This binder lies across a mixed surface of a bacterial dienelactone hydrolase domain-containing protein. One of its strands pairs with the target strand running from Arg15 to Tyr21. Its first helix covers greasy residues such as Phe8, Met16 and Leu31, its second faces Trp129, Arg133 and Lys137, and its last sits near Phe108. Everything here, structures and outcomes alike, is computed, and no assay has tested any of it.

Target sequence: MTSGCIQFSGEGDTRMAVVGYCFGGLCALDLARAAPPNLKAAVSFHGGLTAPERSNRPQITAKILLLHGWEDPIVPPAEVLAITKELTVAGADWQLHAYGHARHAFTFESANFPERGIVYDSRADERSWAAMRNHLKATLDQ

Starting binder: DIFDESIQFILDLIKKNGHKHPSAVVVLLAREPNSDKLIFVIIAVSYGGDLKDFVEIVDVDSKDLDEAEKELRKRVKKFMSKKFERRLFEFN

Predicted starting complex, target first:
């Protein structure tokens, strides 16, 4: 048995979604950038935004939700602007939610390194999870 | 299988960049159009802590995505509440 494999019934138009946190958020975004068939949604929590080195840049068909802490020191405003331009050019249906005062890892309850900008924010945590839930319902239950 | 290929894509990204990124949490979810079945795979990796390559397969037979979201949140928060190392959030 291969590690991590999941077997579906193989019926019809299987719908997939990817959600990632921190570096995992960049991984989720990169999967969306690769545009695999049947990926309907990608959600990134306080993730990096930089594109990997790749030769192909297909049109992005997944609906993108970026849940961004506005004060996250790892992702400066210039990178936020750059991703919105990239996703627009790629034809993606994208949304960016910026949470004022929230920093990196704002969903991780044990994050408490304010000198490094890594701090839990309960309001941003609650709001971002609600946004993800609504996004998944709109994309997986259709 | 595109789901397996997507999991492998994520694992390859983590392997290629793991020396720069001490941790990742990624969830890949899938739903058949005519099924109440929702399957998700949680990939949590830490190169500087006790949490190593970890893949957990969760089969939630639920018509209601709200119920599946609660299970997802519980499991992701479980990883967040475990040994928390400052290196988990470094990108250098």

Each step tries mutations on the working design, which at first is the starting binder. Mutations are carried forward only when the prediction improves.

## Step 1: Phe3 to Tyr, Asp66 to Ser

Were the binder to carry Phe3 to Tyr and Asp66 to Ser, how would it fare against the working design? It is predicted to bind about equally well, so the working design stays. Phe3, on helix 1, rests against the target's Ile6, Phe8 and Met16, and Tyr3 keeps all three, probably because it is also aromatic. Asp66, on helix 2, forms a salt bridge with the target's Lys137, while Ser66 has no steady contact.

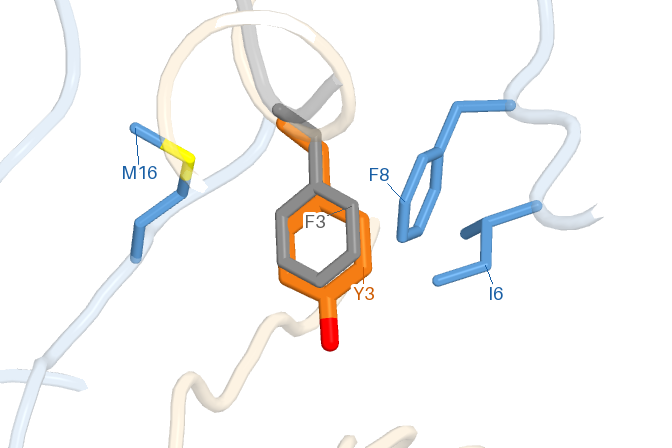
Phe3 (gray) to Tyr (orange) beside the target's Ile6, Phe8 and Met16 (blue). Only one of the repeated predictions is pictured each time, with dashes for its possible hydrogen bonds; the description keeps to bonds found in a majority of the models.

## Step 2: Ile7 to Leu, Phe91 to Glu

With Ile7 to Leu and Phe91 to Glu, does the binder become less sticky toward the target? No, it is predicted to be equally sticky, and neither mutation is kept. Residue 7, on helix 1, has no steady target contact in either form. Phe91, on the last helix, touches the target's Cys22, Phe23, Ile74 and His104, whereas Glu91 only brushes Arg116. The aromatic contact seems to add little to the predicted binding.

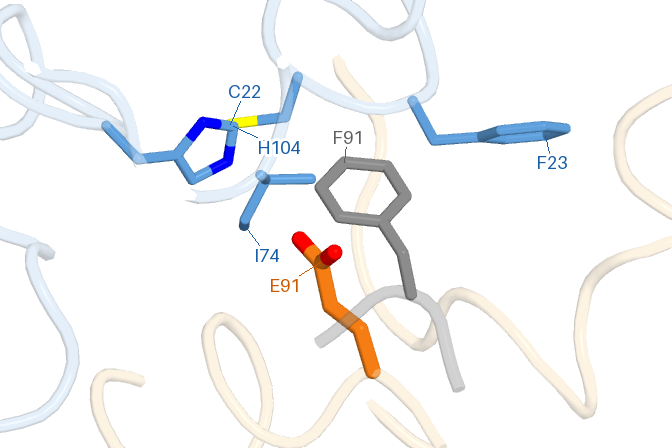
Phe91 to Glu near the target's Cys22, Phe23, Ile74 and His104.

## Step 3: Glu32 to Lys, Arg86 to Lys

Do Glu32 to Lys and Arg86 to Lys compromise binding relative to the working design? No, the pair is predicted to match it, and the working design is unchanged. Glu32, at the end of strand 1, lies on the target's Phe8 and hydrogen-bonds to Ser9; Lys32 moves to Thr14. Arg86, on the last helix, pairs with the target's Glu115 but sits near the like-charged Arg116. Lys86 has no steady contact, so a good and a bad charge interaction may cancel out.

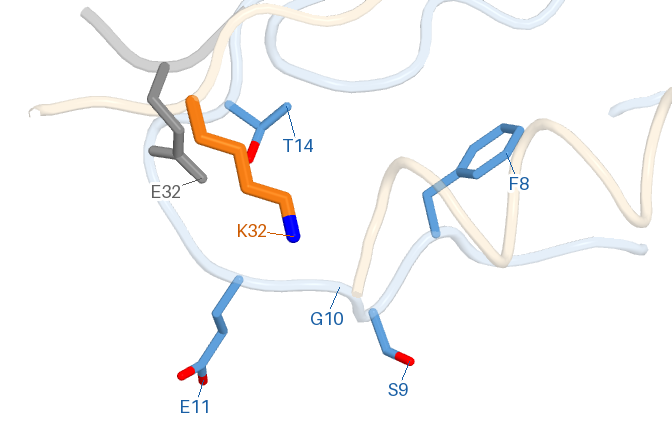
Glu32 to Lys beside the target's Phe8, Ser9, Gly10, Glu11 and Thr14.

## Step 4: Glu69 to Leu, Met80 to Lys

Can I order Glu69 to Leu and Met80 to Lys without worrying about losing binding? Yes, binding is predicted to improve, and both mutations join the working design. Glu69, on helix 2, contacts the target's Trp129 and Arg133; Leu69 keeps only Arg133. Met80, near the end of that helix, lies against Tyr21 and Phe108. Lys80 keeps Phe108, and its side chain adds a hydrogen bond to the backbone of Thr107 and a salt bridge with Asp125, though the binder's Lys77 gives up its own bridge there. A polar side chain may suit position 80, but the two mutations are not separated.

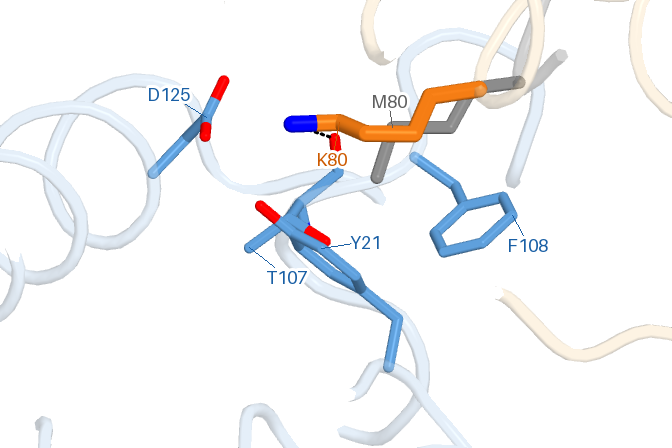
Met80 to Lys among the target's Tyr21, Thr107, Phe108 and Asp125.

## Step 5: Ile14 to Arg, Asp66 to Asn

Were the binder to carry Ile14 to Arg and Asp66 to Asn, how would it fare against the working design? Predicted worse, so both are dropped. Ile14, on helix 1, lightly touches the target's Phe23 and Cys27; Arg14 sits more firmly on Phe23. Asp66 now bridges both Arg133 and Lys137, and Asn66 merely skims them. Losing a negative charge opposite two positive ones is a plausible cost. Still, Ser66 was tolerated in the starting binder, and Arg14 may share the blame.

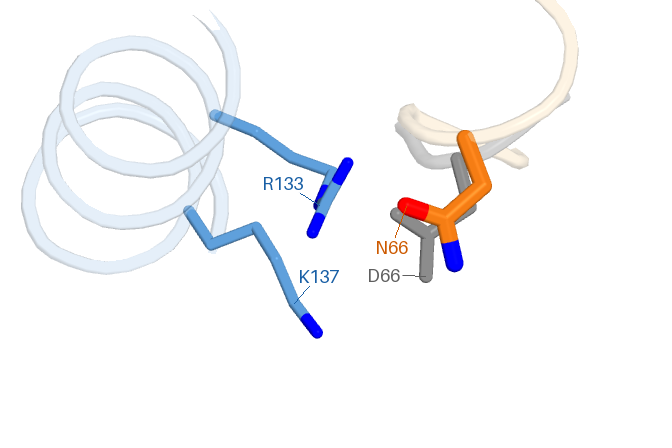
Asp66 to Asn facing the target's Arg133 and Lys137.

## Step 6: Ile2 to Thr, Ser6 to Ala

With Ile2 to Thr and Ser6 to Ala, does the binder become less sticky? No, it is predicted to be equally sticky, and the working design stands. Ile2, at the start of helix 1, covers the target's Phe8, Gly10, Glu11, Met16, Pro36 and Pro37. Thr2 keeps Met16 and Pro37 and gains hydrogen bonds to Gly10 and Glu11, which may offset the lost greasy contact. One turn or so along, residue 6 touches Met16 and Leu31 as either Ser or Ala.

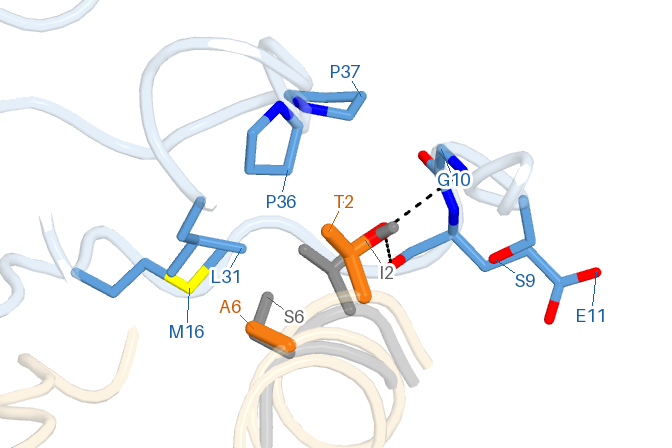
Ile2 to Thr and Ser6 to Ala over the target's Ser9, Gly10, Glu11, Met16, Leu31, Pro36 and Pro37.

## Step 7: Phe9 to Ser, Leu29 to Glu

Do Phe9 to Ser and Leu29 to Glu compromise binding? Yes, severely, by the prediction, and neither is kept. Phe9, on helix 1, nestles against the target's Ile6, Phe8, Asp30, Leu31 and Ala34; Ser9 reaches none of them steadily. Leu29, on strand 1, pairs backbone to backbone with Ala17, and Glu29 loses that pairing as the whole modelled pose shifts. A small polar serine probably cannot replace the large greasy ring, but the damage cannot be divided between the two.

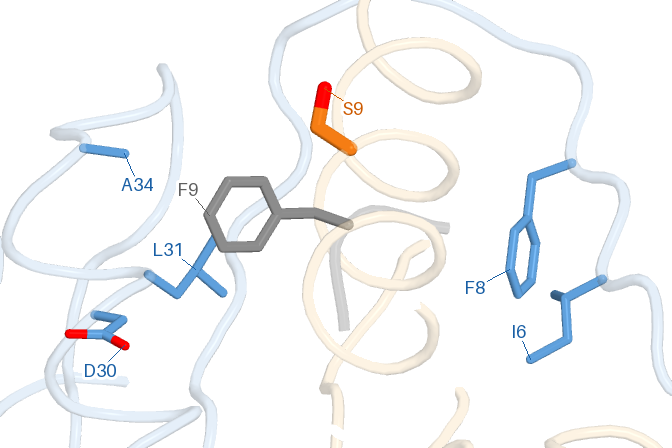
Phe9 to Ser near the target's Ile6, Phe8, Asp30, Leu31 and Ala34.

## Step 8: Leu28 to Tyr, Phe84 to Tyr

Can I order Leu28 to Tyr and Phe84 to Tyr without worrying about losing binding? No, binding is predicted to drop, and the working design is retained. Leu28, on strand 1, touches the target's Val18. Tyr28 touches more: Met16, Ala17, Val18 and Leu31. Residue 84, in a loop, has no steady contact before or after. The gains at 28 do not explain the drop, but the binder's Glu5 loses its hydrogen bonds to Ser9, perhaps because the bulkier ring disturbs the fit.

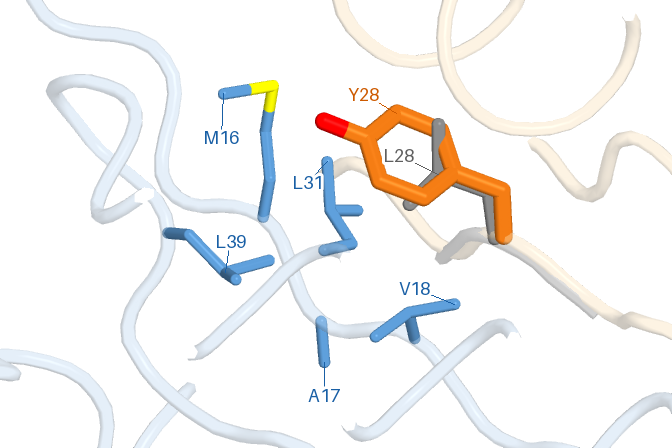
Leu28 to Tyr against the target's Met16, Ala17, Val18, Leu31 and Leu39.

## Step 9: Ile10 to Leu, Glu85 to Ala

Were the binder to carry Ile10 to Leu and Glu85 to Ala, how would it fare? Predicted better, so both mutations are carried forward. Ile10, on helix 1, makes only loose contact with the target's Val18, Cys27 and Leu31, while Leu10 settles firmly on Cys27 and Leu31. Residue 85, in the loop before the last helix, shifts from a light touch on Ser110 to one on Phe108. Leucine's different shape may suit this greasy spot better, though Ala85 could also contribute.

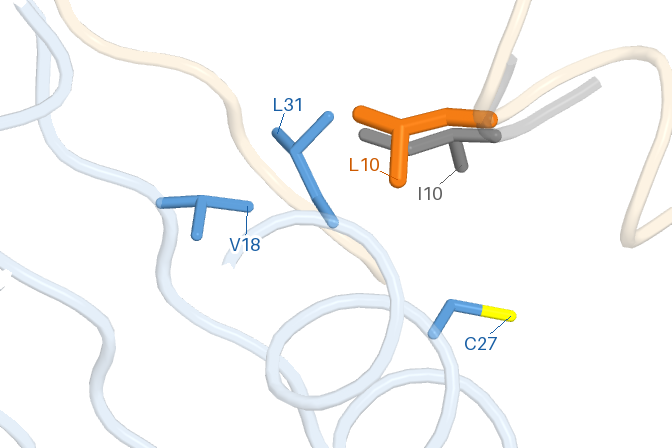
Ile10 to Leu beside the target's Val18, Cys27 and Leu31.

## Step 10: Lys80 to Gln, Asn92 to Gln

With Lys80 to Gln and Asn92 to Gln, does the binder become less sticky? No, equally sticky by the prediction, and the working design does not change. The side chain of Lys80 hydrogen-bonds to the backbone of the target's Thr107 and leans on Phe108. Gln80 does both and adds a hydrogen bond to Thr107's side chain, which suggests that polarity matters more than charge here. At the binder's tail, Gln92 finds only fleeting contacts where Asn92 had none.

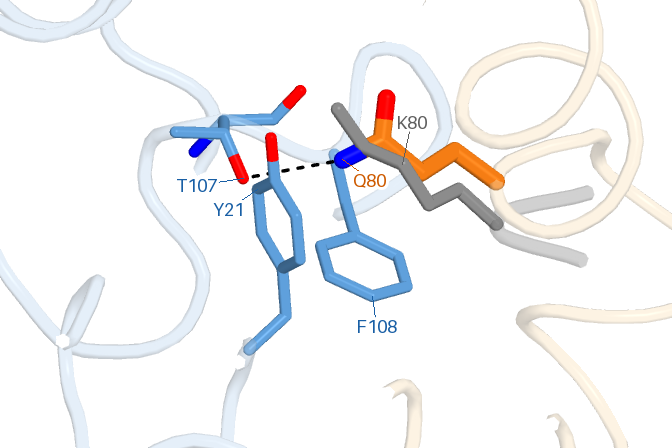
Lys80 to Gln near the target's Tyr21, Thr107 and Phe108.

## Step 11: Val27 to Tyr, Lys80 to Trp

Do Val27 to Tyr and Lys80 to Trp compromise binding? Yes, the pair is predicted to be worse, and it is set aside. Val27, on strand 1, pairs through its backbone with the target's Val19; Tyr27 keeps that and adds contact with Tyr21. Trp80 lies on Tyr21 and Phe108 but loses the hydrogen bond to Thr107. That lost polar contact is a likely cost, although Tyr27 cannot be cleared.

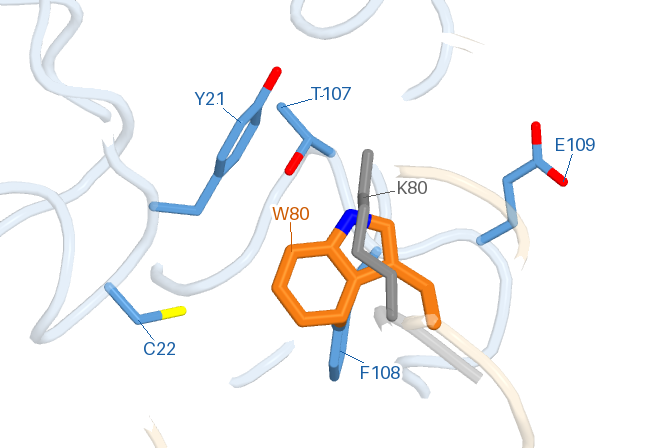
Lys80 to Trp among the target's Tyr21, Cys22, Thr107, Phe108 and Glu109.

## Step 12: Pro33 to Lys, Lys80 to Gln

Can I order Pro33 to Lys and Lys80 to Gln without worrying about losing binding? Yes, binding is predicted to hold steady, with no change to the working design. Pro33, in the loop after strand 1, touches the target's Asp13 and Thr14; Lys33 keeps Asp13, whose opposite charge may help it fit. Gln80 again bonds to Thr107 and rests on Phe108, while the binder's Lys77 takes over the hydrogen bond to Thr107's backbone.

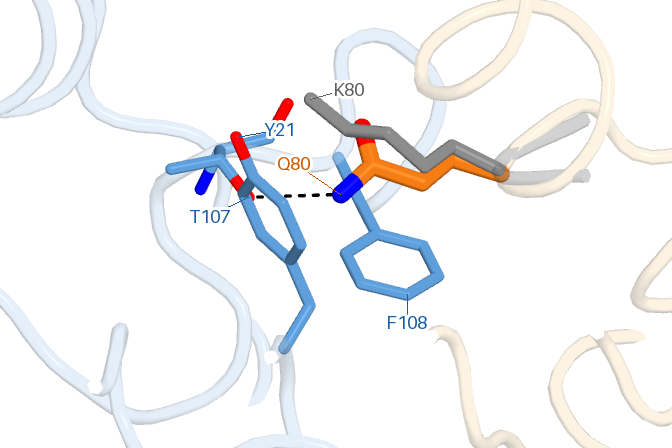
Lys80 to Gln, paired here with Pro33 to Lys, near the target's Tyr21, Thr107 and Phe108.

## Step 13: Val25 to Phe, Phe79 to Tyr

Were the binder to carry Val25 to Phe and Phe79 to Tyr, how would it fare? Predicted on par, so the working design stays. Val25, on strand 1, pairs backbone to backbone with the target's Tyr21 and touches its side chain, and Phe25 does the same. The larger side chain seems to be tolerated here. Phe79, on helix 2, has only a faint contact with Phe108, which Tyr79 gives up.

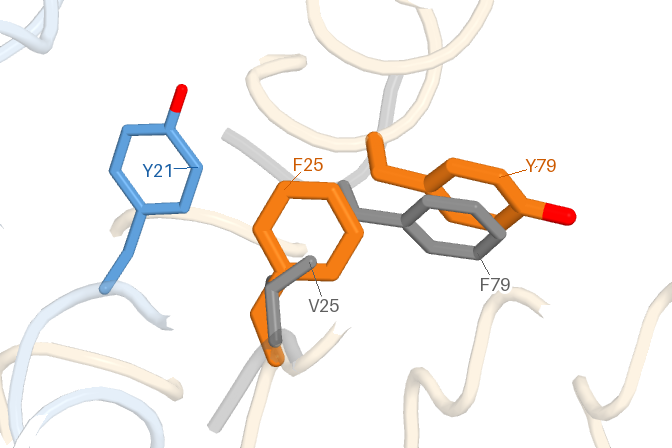
Val25 to Phe and Phe79 to Tyr, with the target's Tyr21.

## Step 14: His21 to Thr, Asp36 to Glu

With His21 to Thr and Asp36 to Glu, does the binder become less sticky? No, it is predicted to be just as sticky, and neither mutation is adopted. Residue 21, in the loop before strand 1, sits against the target's Phe23 as either His or Thr. Asp36, on strand 2, bridges Arg15, and so does Glu36, presumably because the negative charge is preserved.

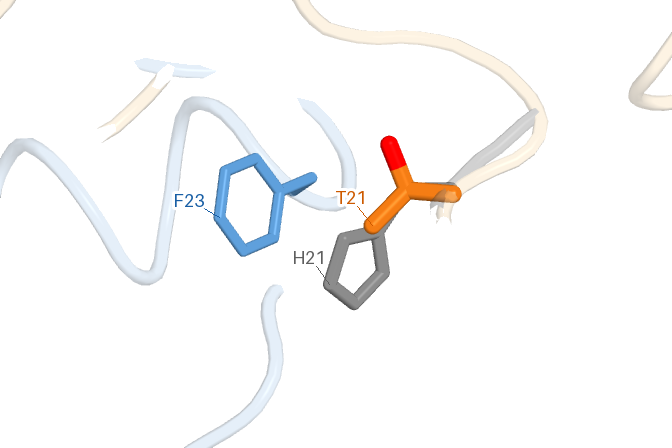
His21 to Thr against the target's Phe23.

## Step 15: Leu69 to Ile, Phe91 to Tyr

Do Leu69 to Ile and Phe91 to Tyr compromise binding? No, they are predicted to match the working design, which is kept. Leu69 lies on the target's Met132 and Arg133; Ile69 holds Arg133 and reaches Trp129 and Leu136. The two side chains are similarly greasy and equal in size, which may be why they trade evenly. Residue 91 has only a marginal contact with Arg116, as Phe or as Tyr.

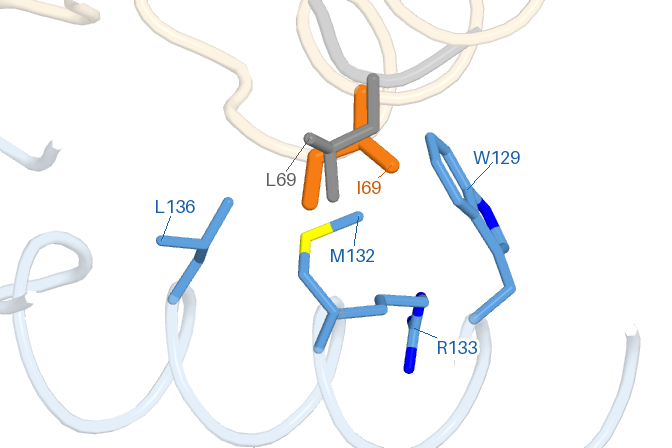
Leu69 to Ile beside the target's Trp129, Met132, Arg133 and Leu136.

## Step 16: Lys80 to Gln, Lys82 to Ser

Can I order Lys80 to Gln and Lys82 to Ser without worrying about losing binding? Yes, binding is predicted to hold steady, and the working design remains. Gln80 keeps its hydrogen bond to Thr107 and its place on Phe108. Lys82, in the loop after helix 2, touches the target's Ser110, and Ser82 does not, so that contact appears to be worth little.

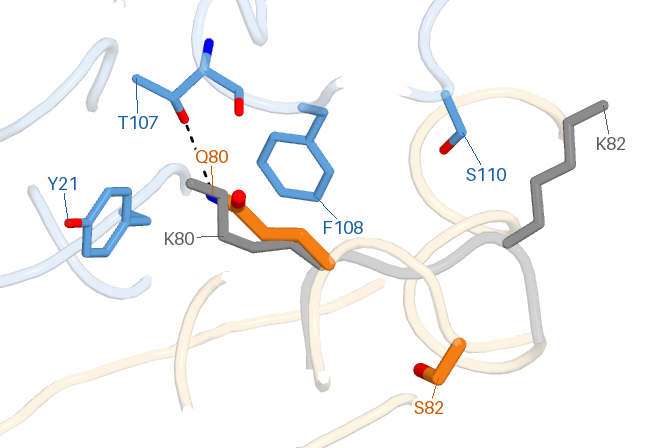
Lys80 to Gln and Lys82 to Ser near the target's Tyr21, Thr107, Phe108 and Ser110.

## Step 17: Leu28 to Arg, Leu29 to Glu

Were the binder to carry Leu28 to Arg and Leu29 to Glu, how would it fare? Predicted far worse, so both are rejected. Leu28 covers the target's Met16 and Val18; Arg28 keeps Met16 and hydrogen-bonds to Thr14. Glu29 gains a salt bridge with Arg15, but the pose shifts and strand 1 takes new partners: Val25 pairs with Val19 instead of Tyr21. Putting two charged side chains in place of greasy ones probably upsets this strand, though the pair leaves their shares unknown.

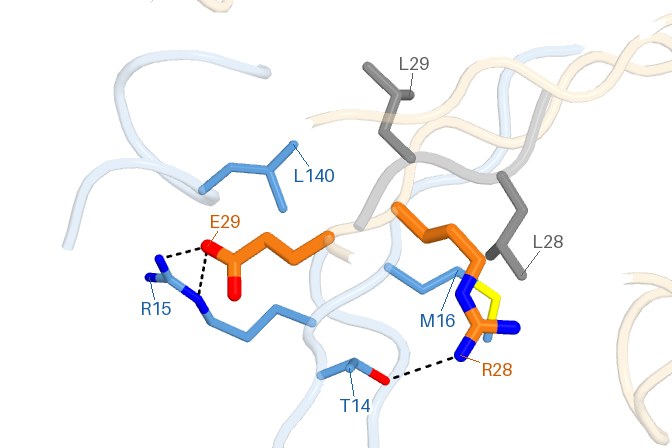
Leu28 to Arg and Leu29 to Glu near the target's Thr14, Arg15, Met16 and Leu140.

## The design that comes out ahead

The best prediction belongs to the design from step 9, which carries Glu69 to Leu, Met80 to Lys, Ile10 to Leu and Glu85 to Ala. It is predicted to bind better than the starting binder.

Final binder: DIFDESIQFLLDLIKKNGHKHPSAVVVLLAREPNSDKLIFVIIAVSYGGDLKDFVEIVDVDSKDLDEALKELRKRVKKFKSKKFARRLFEFN

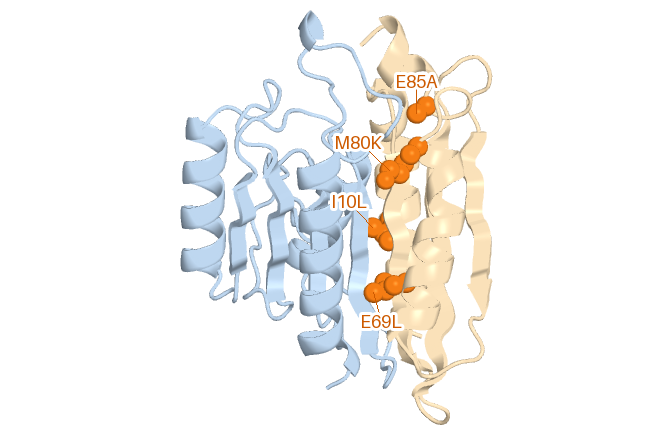
The whole final complex, with the target pale blue, the binder pale orange and the side chains that differ from the start shown as orange spheres.

## What this target wants from a binder

The predictions favor a strand that pairs cleanly with the target's Arg15 to Tyr21 edge. Position 25 accepts Val or Phe, but 28 and 29 are best left as Leu: every pair that changed either one was predicted to be worse, and both pairs with Glu29 fared far worse.

On helix 1, they favor greasy side chains facing Phe8, Met16, Cys27 and Leu31. Phe9 looks important and Leu10 helpful, although each was tested alongside another change. Position 3 accepts Phe or Tyr, and position 2 has some freedom.

On helix 2, Leu or Ile suits position 69. Position 80 favors Lys or Gln, which can hydrogen-bond to Thr107 and still rest on Phe108; Trp is a poorer bet. An acid at 66 is the safer choice opposite Arg133 and Lys137, though the evidence is mixed, and an acid at 36 pairs well with Arg15.

Positions 82 and 91 look forgiving. The main things to avoid are charge in the middle of the pairing strand and the loss of helix 1's large greasy contacts.